# Fitting a nanobody to type II secretion system protein I

This site on Serratia marcescens type II secretion system protein I posed a problem of mixed chemistry: a binder had to cover exposed hydrophobic side chains along a helix while satisfying the polar groups among them. Each effect and structure described here came from a computed prediction of the interface, not from measurement.

Target sequence: MRSLSAIEAKTVALWVADNQLTLLQLDPRPPTLAWHSGTTVMAGETWHWRYRGRETSDAGMRAIAIEVRRDPQDRNALVEMLTYRALP

Starting nanobody, numbered sequentially along its chain: QVQLQESGGGLVQAGGSLRLSCVASGRTSSNTLNVWFRQAPGKERKFVAAIGRSLTTYAESVKGRFTISRDNAKNTVHLQMNSLKPEDTAVYYCHSYDYDTQEFYWGKGTQVTVSS

Modelled complex:
């Protein structure tokens, strides 16, 4: 088993983020404003993700910030993105 | 096994547009993350855009100019490239990660050349 190259790691981290966003879309409750953290084992490695909701100027919209890291102590996430969800 | 084939590259003047396609064949699955990377001469391969089930994201250098899309019925991913700049000149590679098998697939690349 070979170690992941930097490009492969970026791709797996994107997949981890995509998977977490899919799960969040299936939950009718919007994420809270607190960080929620966890791990996913993928491609022979443990990936560290966290997400939180963030308020926007539009009361009908909640932002979702998500980060994925190989090492939870890394200052820079391998994936960092902001997306939006309509509130019921 | 999955095979990826890019098409749509070519020579275009700055300000122009190109649309890249990446067709997957073989034992395909819709449970994938599809990514475009590019490699300029003498540089490392760099992330351009990705599309998954819930995720669509872009490198900062291409936001607002490039659009990634997917047609699962045709097993095809597209990259619409507008307002092209000479800095966009690179070989563009289609890349796929299959969650179910945990395998990576690469296309052979398609050359995009943007002249000033």
């Amino acid at each position: 088993m070979r170690s992941l190259s930097a490009i492969e790691a970026k791709t797996v981290a994107l997949w981890v983020a995509d998977n977490q966003l899919t799960l969040l879309q299936l939950d009718p409750r919007p994420p809270t404003l607190a960080w929620h953290s966890g791990t996913t084992v993928m491609a022979g490695e443990t990936w560290h993700w966290r997400y939180r909701g963030r308020e926007t100027s539009d009361a009908g919209m909640r932002a979702i910030a998500i980060e994925v890291r190989r090492d939870p102590q890394d200052r820079n996430a391998l994936v960092e993105m902001l997306t939006y969800r309509a509130l019921p | 096994q999955v095979q990826l084939q890019e098409s749509g590259g070519g020579l275009v003047q700055a300000g122009g547009s190109l649309r890249l396609s990446c067709v997957a064949s073989g034992r395909t699955s819709s449970n994938t993350l599809n990514v475009w990377f590019r490699q300029a001469p003498g540089k490392e391969r760099k992330f351009v855009a990705a599309i998954g089930r819930s995720l669509t994201t872009y490198a900062e250098s291409v936001k607002g100019r490039f659009t990634i899309s997917r047609d699962n019925a045709k097993n095809t991913v597209h990259l619409q490239m507008n307002s092209l700049k000479p800095e966009d000149t690179a070989v563009y590679y289609c890349h796929s990660y299959d969650y179910d098998t945990q395998e990576f697939y690469w296309g052979k690349g398609t050359q995009v050349t943007v002249s000033s």

## Variant 1: Gly52Arg + Ser54Lys

In the binder's CDR2 loop, Gly52 grazed target Asp18, while Ser54 hydrogen-bonded to Asp18, Thr22 and Gln25. The predicted hold on the target became far looser, and the starting design stayed. No reliable pose emerged, so crowding by two long, positive side chains was only a possible cause.

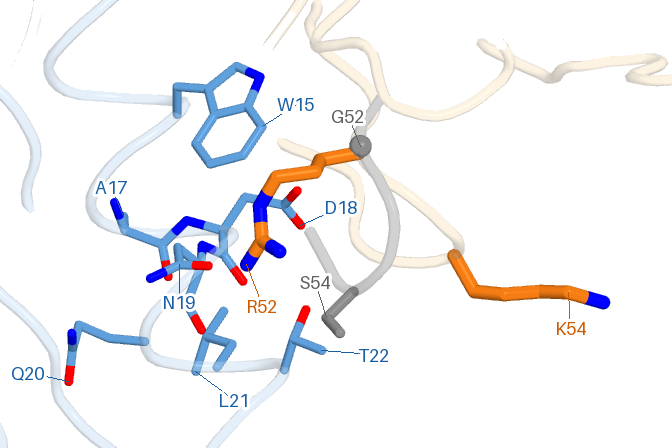
Gly52Arg + Ser54Lys laid onto the earlier pose near target Asp18 and Thr22, with old side chains gray, new ones orange and target residues blue. Each close-up shows one of several predicted models, with close polar atoms joined by dashes; only those that persist from model to model count as bonds in the text.

## Variant 2: Leu55Ile + Tyr97Phe

Binder Leu55 touched target Leu14, Ala17, Asp18 and Met81, and Tyr97 in CDR3 covered target Thr11, Val12, Trp15 and Met42. Modelled association was strongly favored over the start, and both swaps were carried forward.

Ile55 kept only Asp18 and Met81, while Phe97 kept all the tyrosine's partners. New hydrogen bonds joined binder Asn31 to target Trp15 and binder Gln102 to the backbone of target Ala43. Shedding a hydroxyl may have suited this largely nonpolar patch, though neither swap was tested alone.

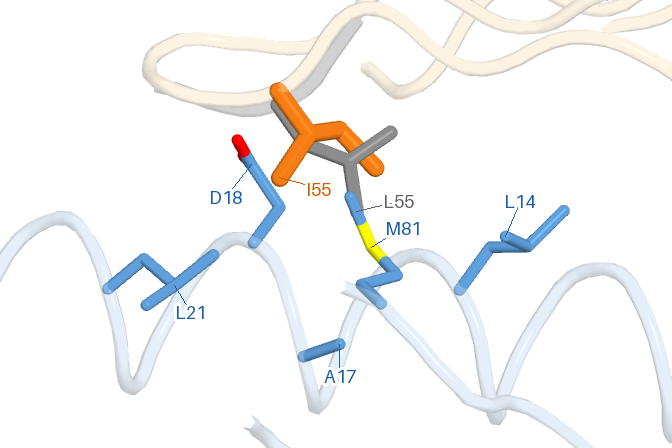
Leu55Ile beside target Leu14, Asp18 and Met81.

## Variant 3: Ile55Leu + Phe97Arg

Binder Ile55 lay against target Asp18 and Met81, and binder Phe97 against the patch around Trp15. Predicted binding deteriorated relative to the best design so far. Leu55 recovered its earlier contacts, but Arg97 reached only Trp15. A charged side chain probably covered that patch less well, and a new salt bridge from binder Arg53 to Asp18 did not rescue the pair.

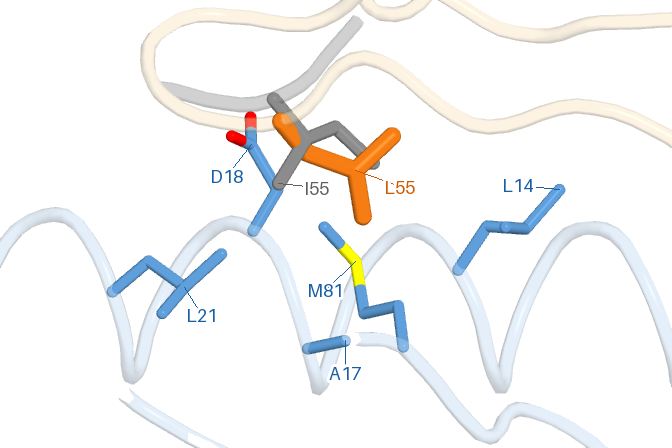
Ile55Leu beside target Leu14, Ala17 and Met81.

## Variant 4: Arg53Pro + Gln102Leu

Binder Arg53 made a backbone hydrogen bond to target Asp18, and binder Gln102 touched Met42 and bonded to Ala43. The computed hold was far looser. Both bonds disappeared, although Leu102 still met Met42. Proline lacks a backbone NH and leucine a polar side chain, so either swap could have contributed.

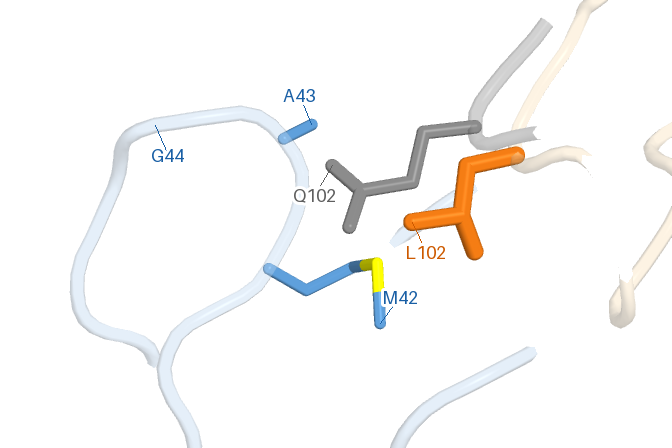
Gln102Leu near target Met42 and Ala43.

## Variant 5: Ala50Met + Thr57Arg

Binder Ala50 and Thr57 both brushed target Leu14, the threonine also skimming Met81. Association was predicted to be strongly disfavored relative to the best design so far. The binder adopted a different pose, with Met50 on target Trp15 and Ala43, and Arg57 in a salt bridge with target Glu45. The larger side chains may not have fitted the original arrangement.

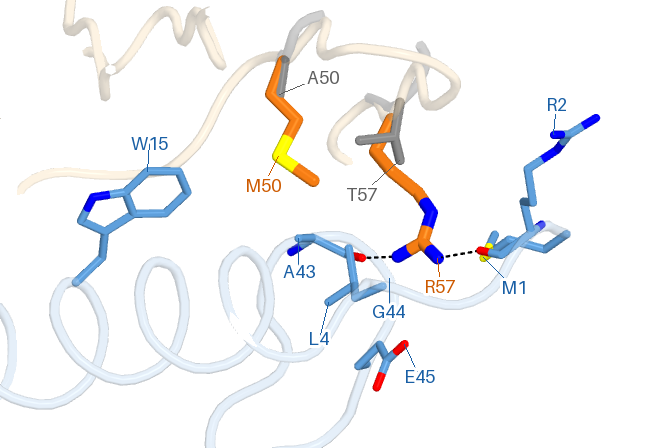
Ala50Met + Thr57Arg near target Trp15, Ala43 and Glu45, with the old binder laid onto the new pose.

## Variant 6: Thr57Val + Tyr99Pro

Binder Thr57 made only glancing contact with target Leu14 and Met81, while Tyr99 in CDR3 rested on Trp15 and Met42. Predicted binding improved, and both swaps joined the best design so far.

Val57 settled against Met81, Pro99 retained the tyrosine's partners, and binder Asn31 added a backbone hydrogen bond to Trp15. A methyl in place of a hydroxyl plausibly suited the methionine, and proline may have stiffened CDR3, but their shares could not be separated.

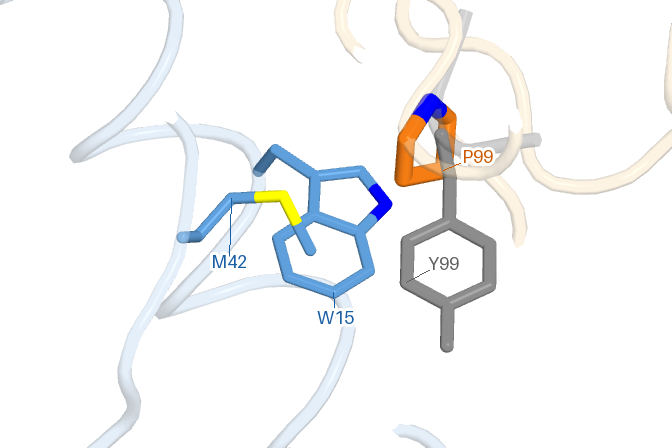
Tyr99Pro against target Trp15 and Met42.

## Variant 7: Ile55Tyr + Phe104Ile

Binder Ile55 contacted target Asp18 and Met81, and Phe104 in CDR3 spanned target Leu4, Glu8, Thr11 and Val12. The modelled hold loosened. Tyr55 gained a hydrogen bond to target Gln25, but Ile104 touched only Glu8. Losing the ring's broad coverage may have outweighed that gain.

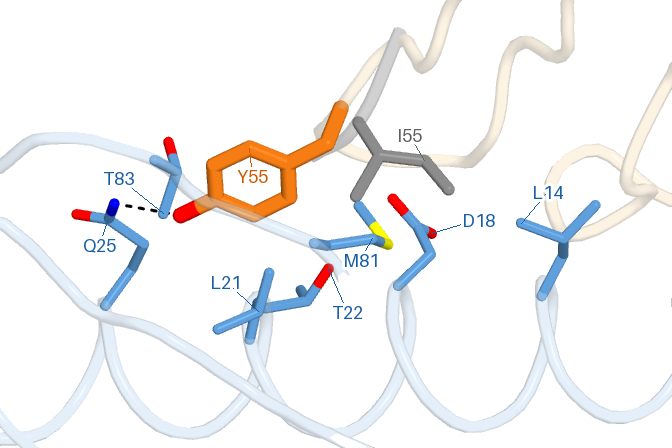
Ile55Tyr near target Leu21, Gln25 and Met81.

## Variant 8: Arg53Lys + Ile55Pro

Binder Arg53 and Ile55 each made a backbone hydrogen bond to target Asp18. Computed association was heavily disfavored against the best design so far. Lys53 preserved its bond, whereas Pro55 lost it and lay on target Leu21 and Thr83. Binder Asn31 also left target Trp15. Proline's inability to donate to the carboxylate was a likely contributor.

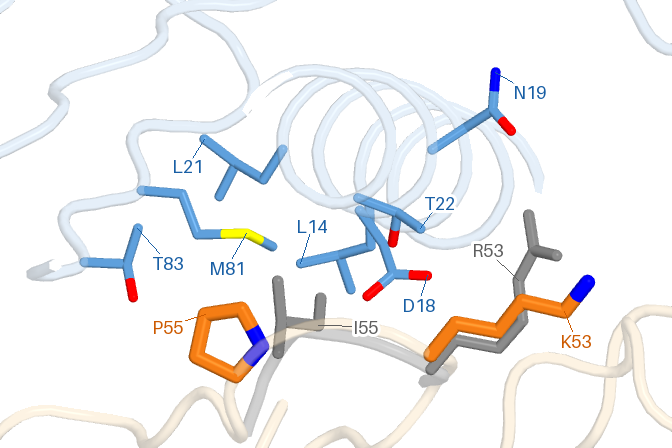
Arg53Lys + Ile55Pro around target Asp18, Leu21 and Thr83.

## Variant 9: Ser54Leu + Phe104Asn

The binder's Ser54 side chain bonded to target Thr22 and Gln25, and its Phe104 covered the patch around Val12. Binding was expected to deteriorate. Leu54 kept the backbone bond to target Asp18 but lost both side-chain bonds, and Asn104 met only target Glu8. Both the polar and the nonpolar losses could have mattered.

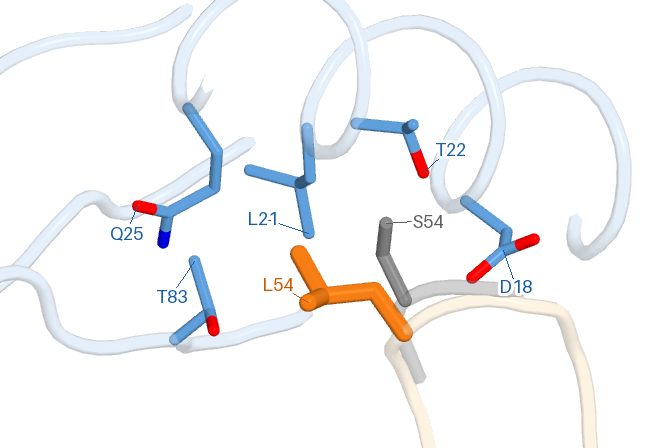
Ser54Leu beside target Leu21, Thr22 and Gln25.

## Variant 10: Arg53Pro + Phe97Leu

Binder Arg53 bonded through its backbone to target Asp18, while Phe97 now reached target Ala43 as well as its earlier partners. The predicted hold was much looser. Leu97 retained all but Ala43, and Pro53 again lacked the Asp18 bond. The parallel with variant 4 pointed toward the proline without isolating it.

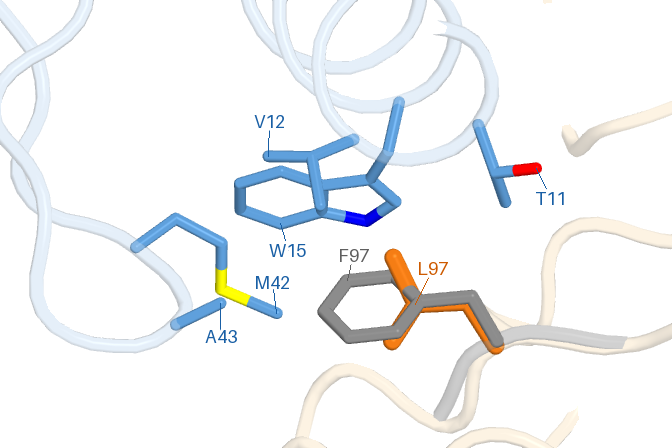
Phe97Leu among target Val12, Trp15, Met42 and Ala43.

## Variant 11: Gly52His + Ser54Trp

Binder Gly52 scarcely met target Asp18, and binder Ser54 bonded to Asp18, Thr22 and Gln25. Modelled association was less favorable than for the best design so far. His52 bonded to target Trp15 and Trp54 to target Gln25, but binder positions 53 to 55 all lost their backbone bonds to Asp18. The added bulk probably displaced the loop.

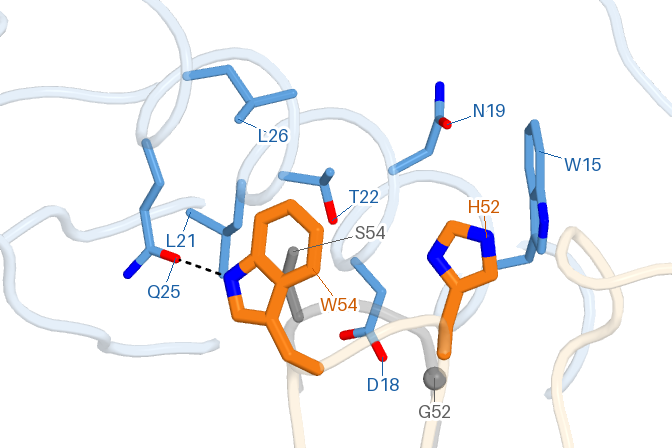
Gly52His + Ser54Trp near target Trp15, Asp18 and Gln25.

## Variant 12: Leu33Ile + Val35Thr

In CDR1, Leu33 sat against target Thr11, Leu14 and Trp15, and Val35 grazed target Thr11. Predicted binding remained comparable, and the swaps were not kept. Ile33 traded Thr11 for target Asp18, while Thr35 stayed peripheral. Continued hydrophobic cover of Leu14 and Trp15 may have been enough.

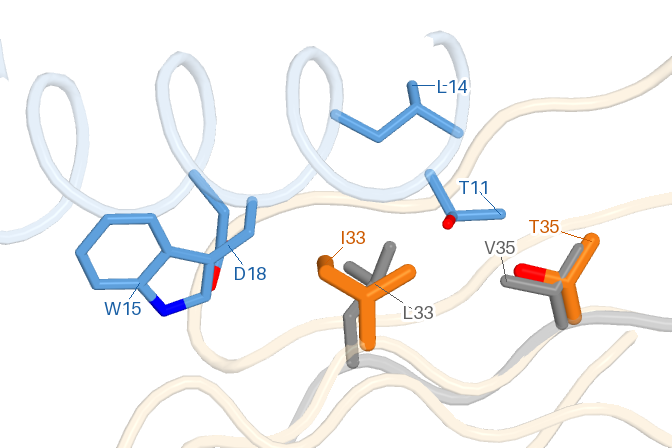
Leu33Ile + Val35Thr beside target Thr11, Leu14 and Trp15.

## Variant 13: Leu33Asn + Phe104Tyr

Binder Leu33 and Phe104 shared target Thr11, the former also covering Leu14 and the latter Leu4. The computed hold slackened greatly. Asn33 met target Trp15 and Asp18, and Tyr104 only target Glu8 and Val12. Each had lost Thr11 and its leucine partner, suggesting that added polarity suited this face poorly.

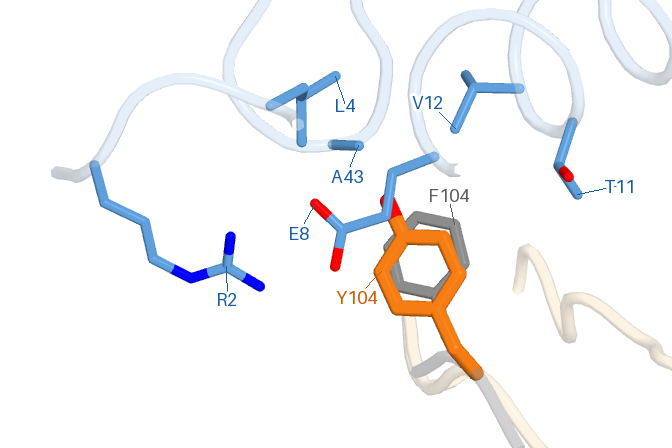
Phe104Tyr near target Leu4, Glu8 and Val12.

## Variant 14: Ala50Met + Phe104Met

Binder Ala50 lightly touched target Leu14, and binder Phe104 lay across Leu4, Glu8, Thr11 and Val12. Predicted association fell far behind the best design so far. Met50 made fuller contact with Leu14, but Met104 retained only Glu8. Bulk at 50, loss of the flat ring, or both may have been responsible.

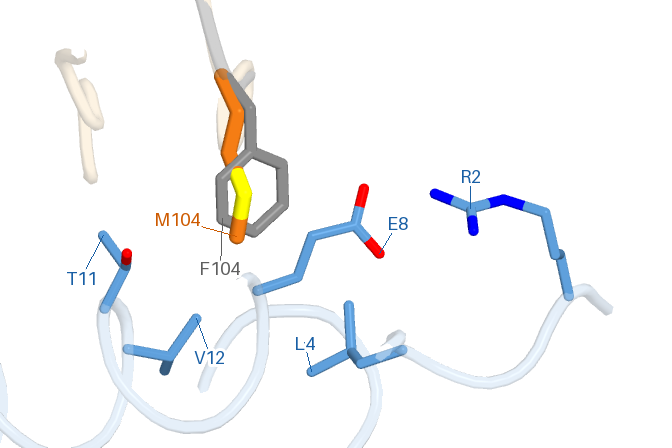
Phe104Met near target Leu4, Glu8 and Thr11.

## Variant 15: Gly52Tyr + Ser54Leu

Binder Gly52 sat at the edge of target Asp18, while binder Ser54 engaged Asp18, Leu21, Thr22 and Gln25. Modelled binding deteriorated. Tyr52 bonded to target Trp15 and Asp18, but Leu54 found no lasting contact and binder Asn31 lost Trp15. The new interactions apparently came at the expense of existing ones.

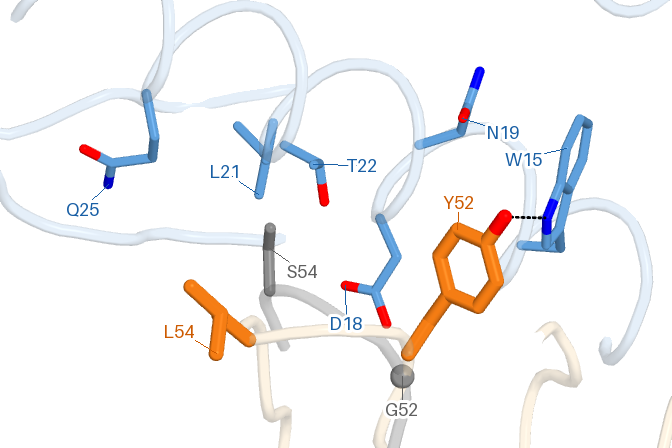
Gly52Tyr + Ser54Leu near target Trp15, Asp18 and Thr22.

## Variant 16: Ala50Leu + Ser54Phe

Binder Ala50 skimmed target Leu14, and the binder's Ser54 hydroxyl bonded to Thr22 and Gln25. The expected hold was far looser. Leu50 pressed against Leu14 while binder Phe47 lost it, and Phe54 kept the serine's neighbors without its side-chain bonds. Crowding and lost hydrogen bonds were both plausible causes.

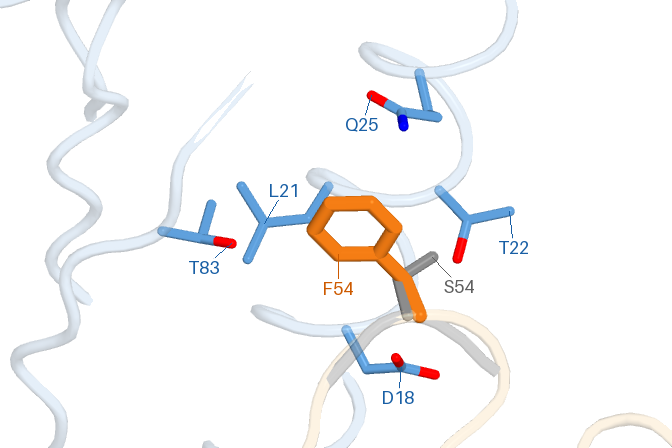
Ser54Phe beside target Leu21, Thr22 and Gln25.

## What the target wanted from a binder

The best design overall was variant 6, carrying Leu55Ile + Thr57Val + Tyr97Phe + Tyr99Pro. It was predicted to bind far better than the start, with a confidently modelled interface.

Final sequence: QVQLQESGGGLVQAGGSLRLSCVASGRTSSNTLNVWFRQAPGKERKFVAAIGRSITVYAESVKGRFTISRDNAKNTVHLQMNSLKPEDTAVYYCHSFDPDTQEFYWGKGTQVTVSS

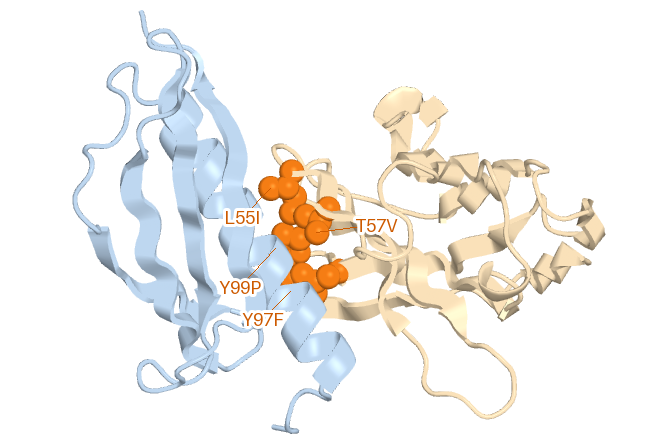
The final complex, with the target pale blue, the binder pale orange and the changed side chains as orange spheres.

The predictions favored nonpolar cover of the helix and its flanks. Binder Phe97 and Pro99 covered target Trp15 and Met42, binder Ile55 and Val57 met target Met81, and either leucine or isoleucine at binder position 33 covered target Leu14. Binder Phe104 spanned target Leu4, Glu8, Thr11 and Val12 as no replacement did, while framework Phe37, Arg45 and Trp106, never varied, lay against target Ile7.

They also favored specific hydrogen bonds: from the backbone of binder positions 53 to 55 to target Asp18, from a small serine at 54 to target Thr22 and Gln25, and from binder Asn31 and Gln102 to target Trp15 and Ala43, respectively.

Since swaps always came in pairs, the cautions remained inferences. The predictions argued against proline at binder positions 53 or 55, bulky side chains at 50, 52 or 54, a polar residue at 33, and giving up phenylalanine at 104.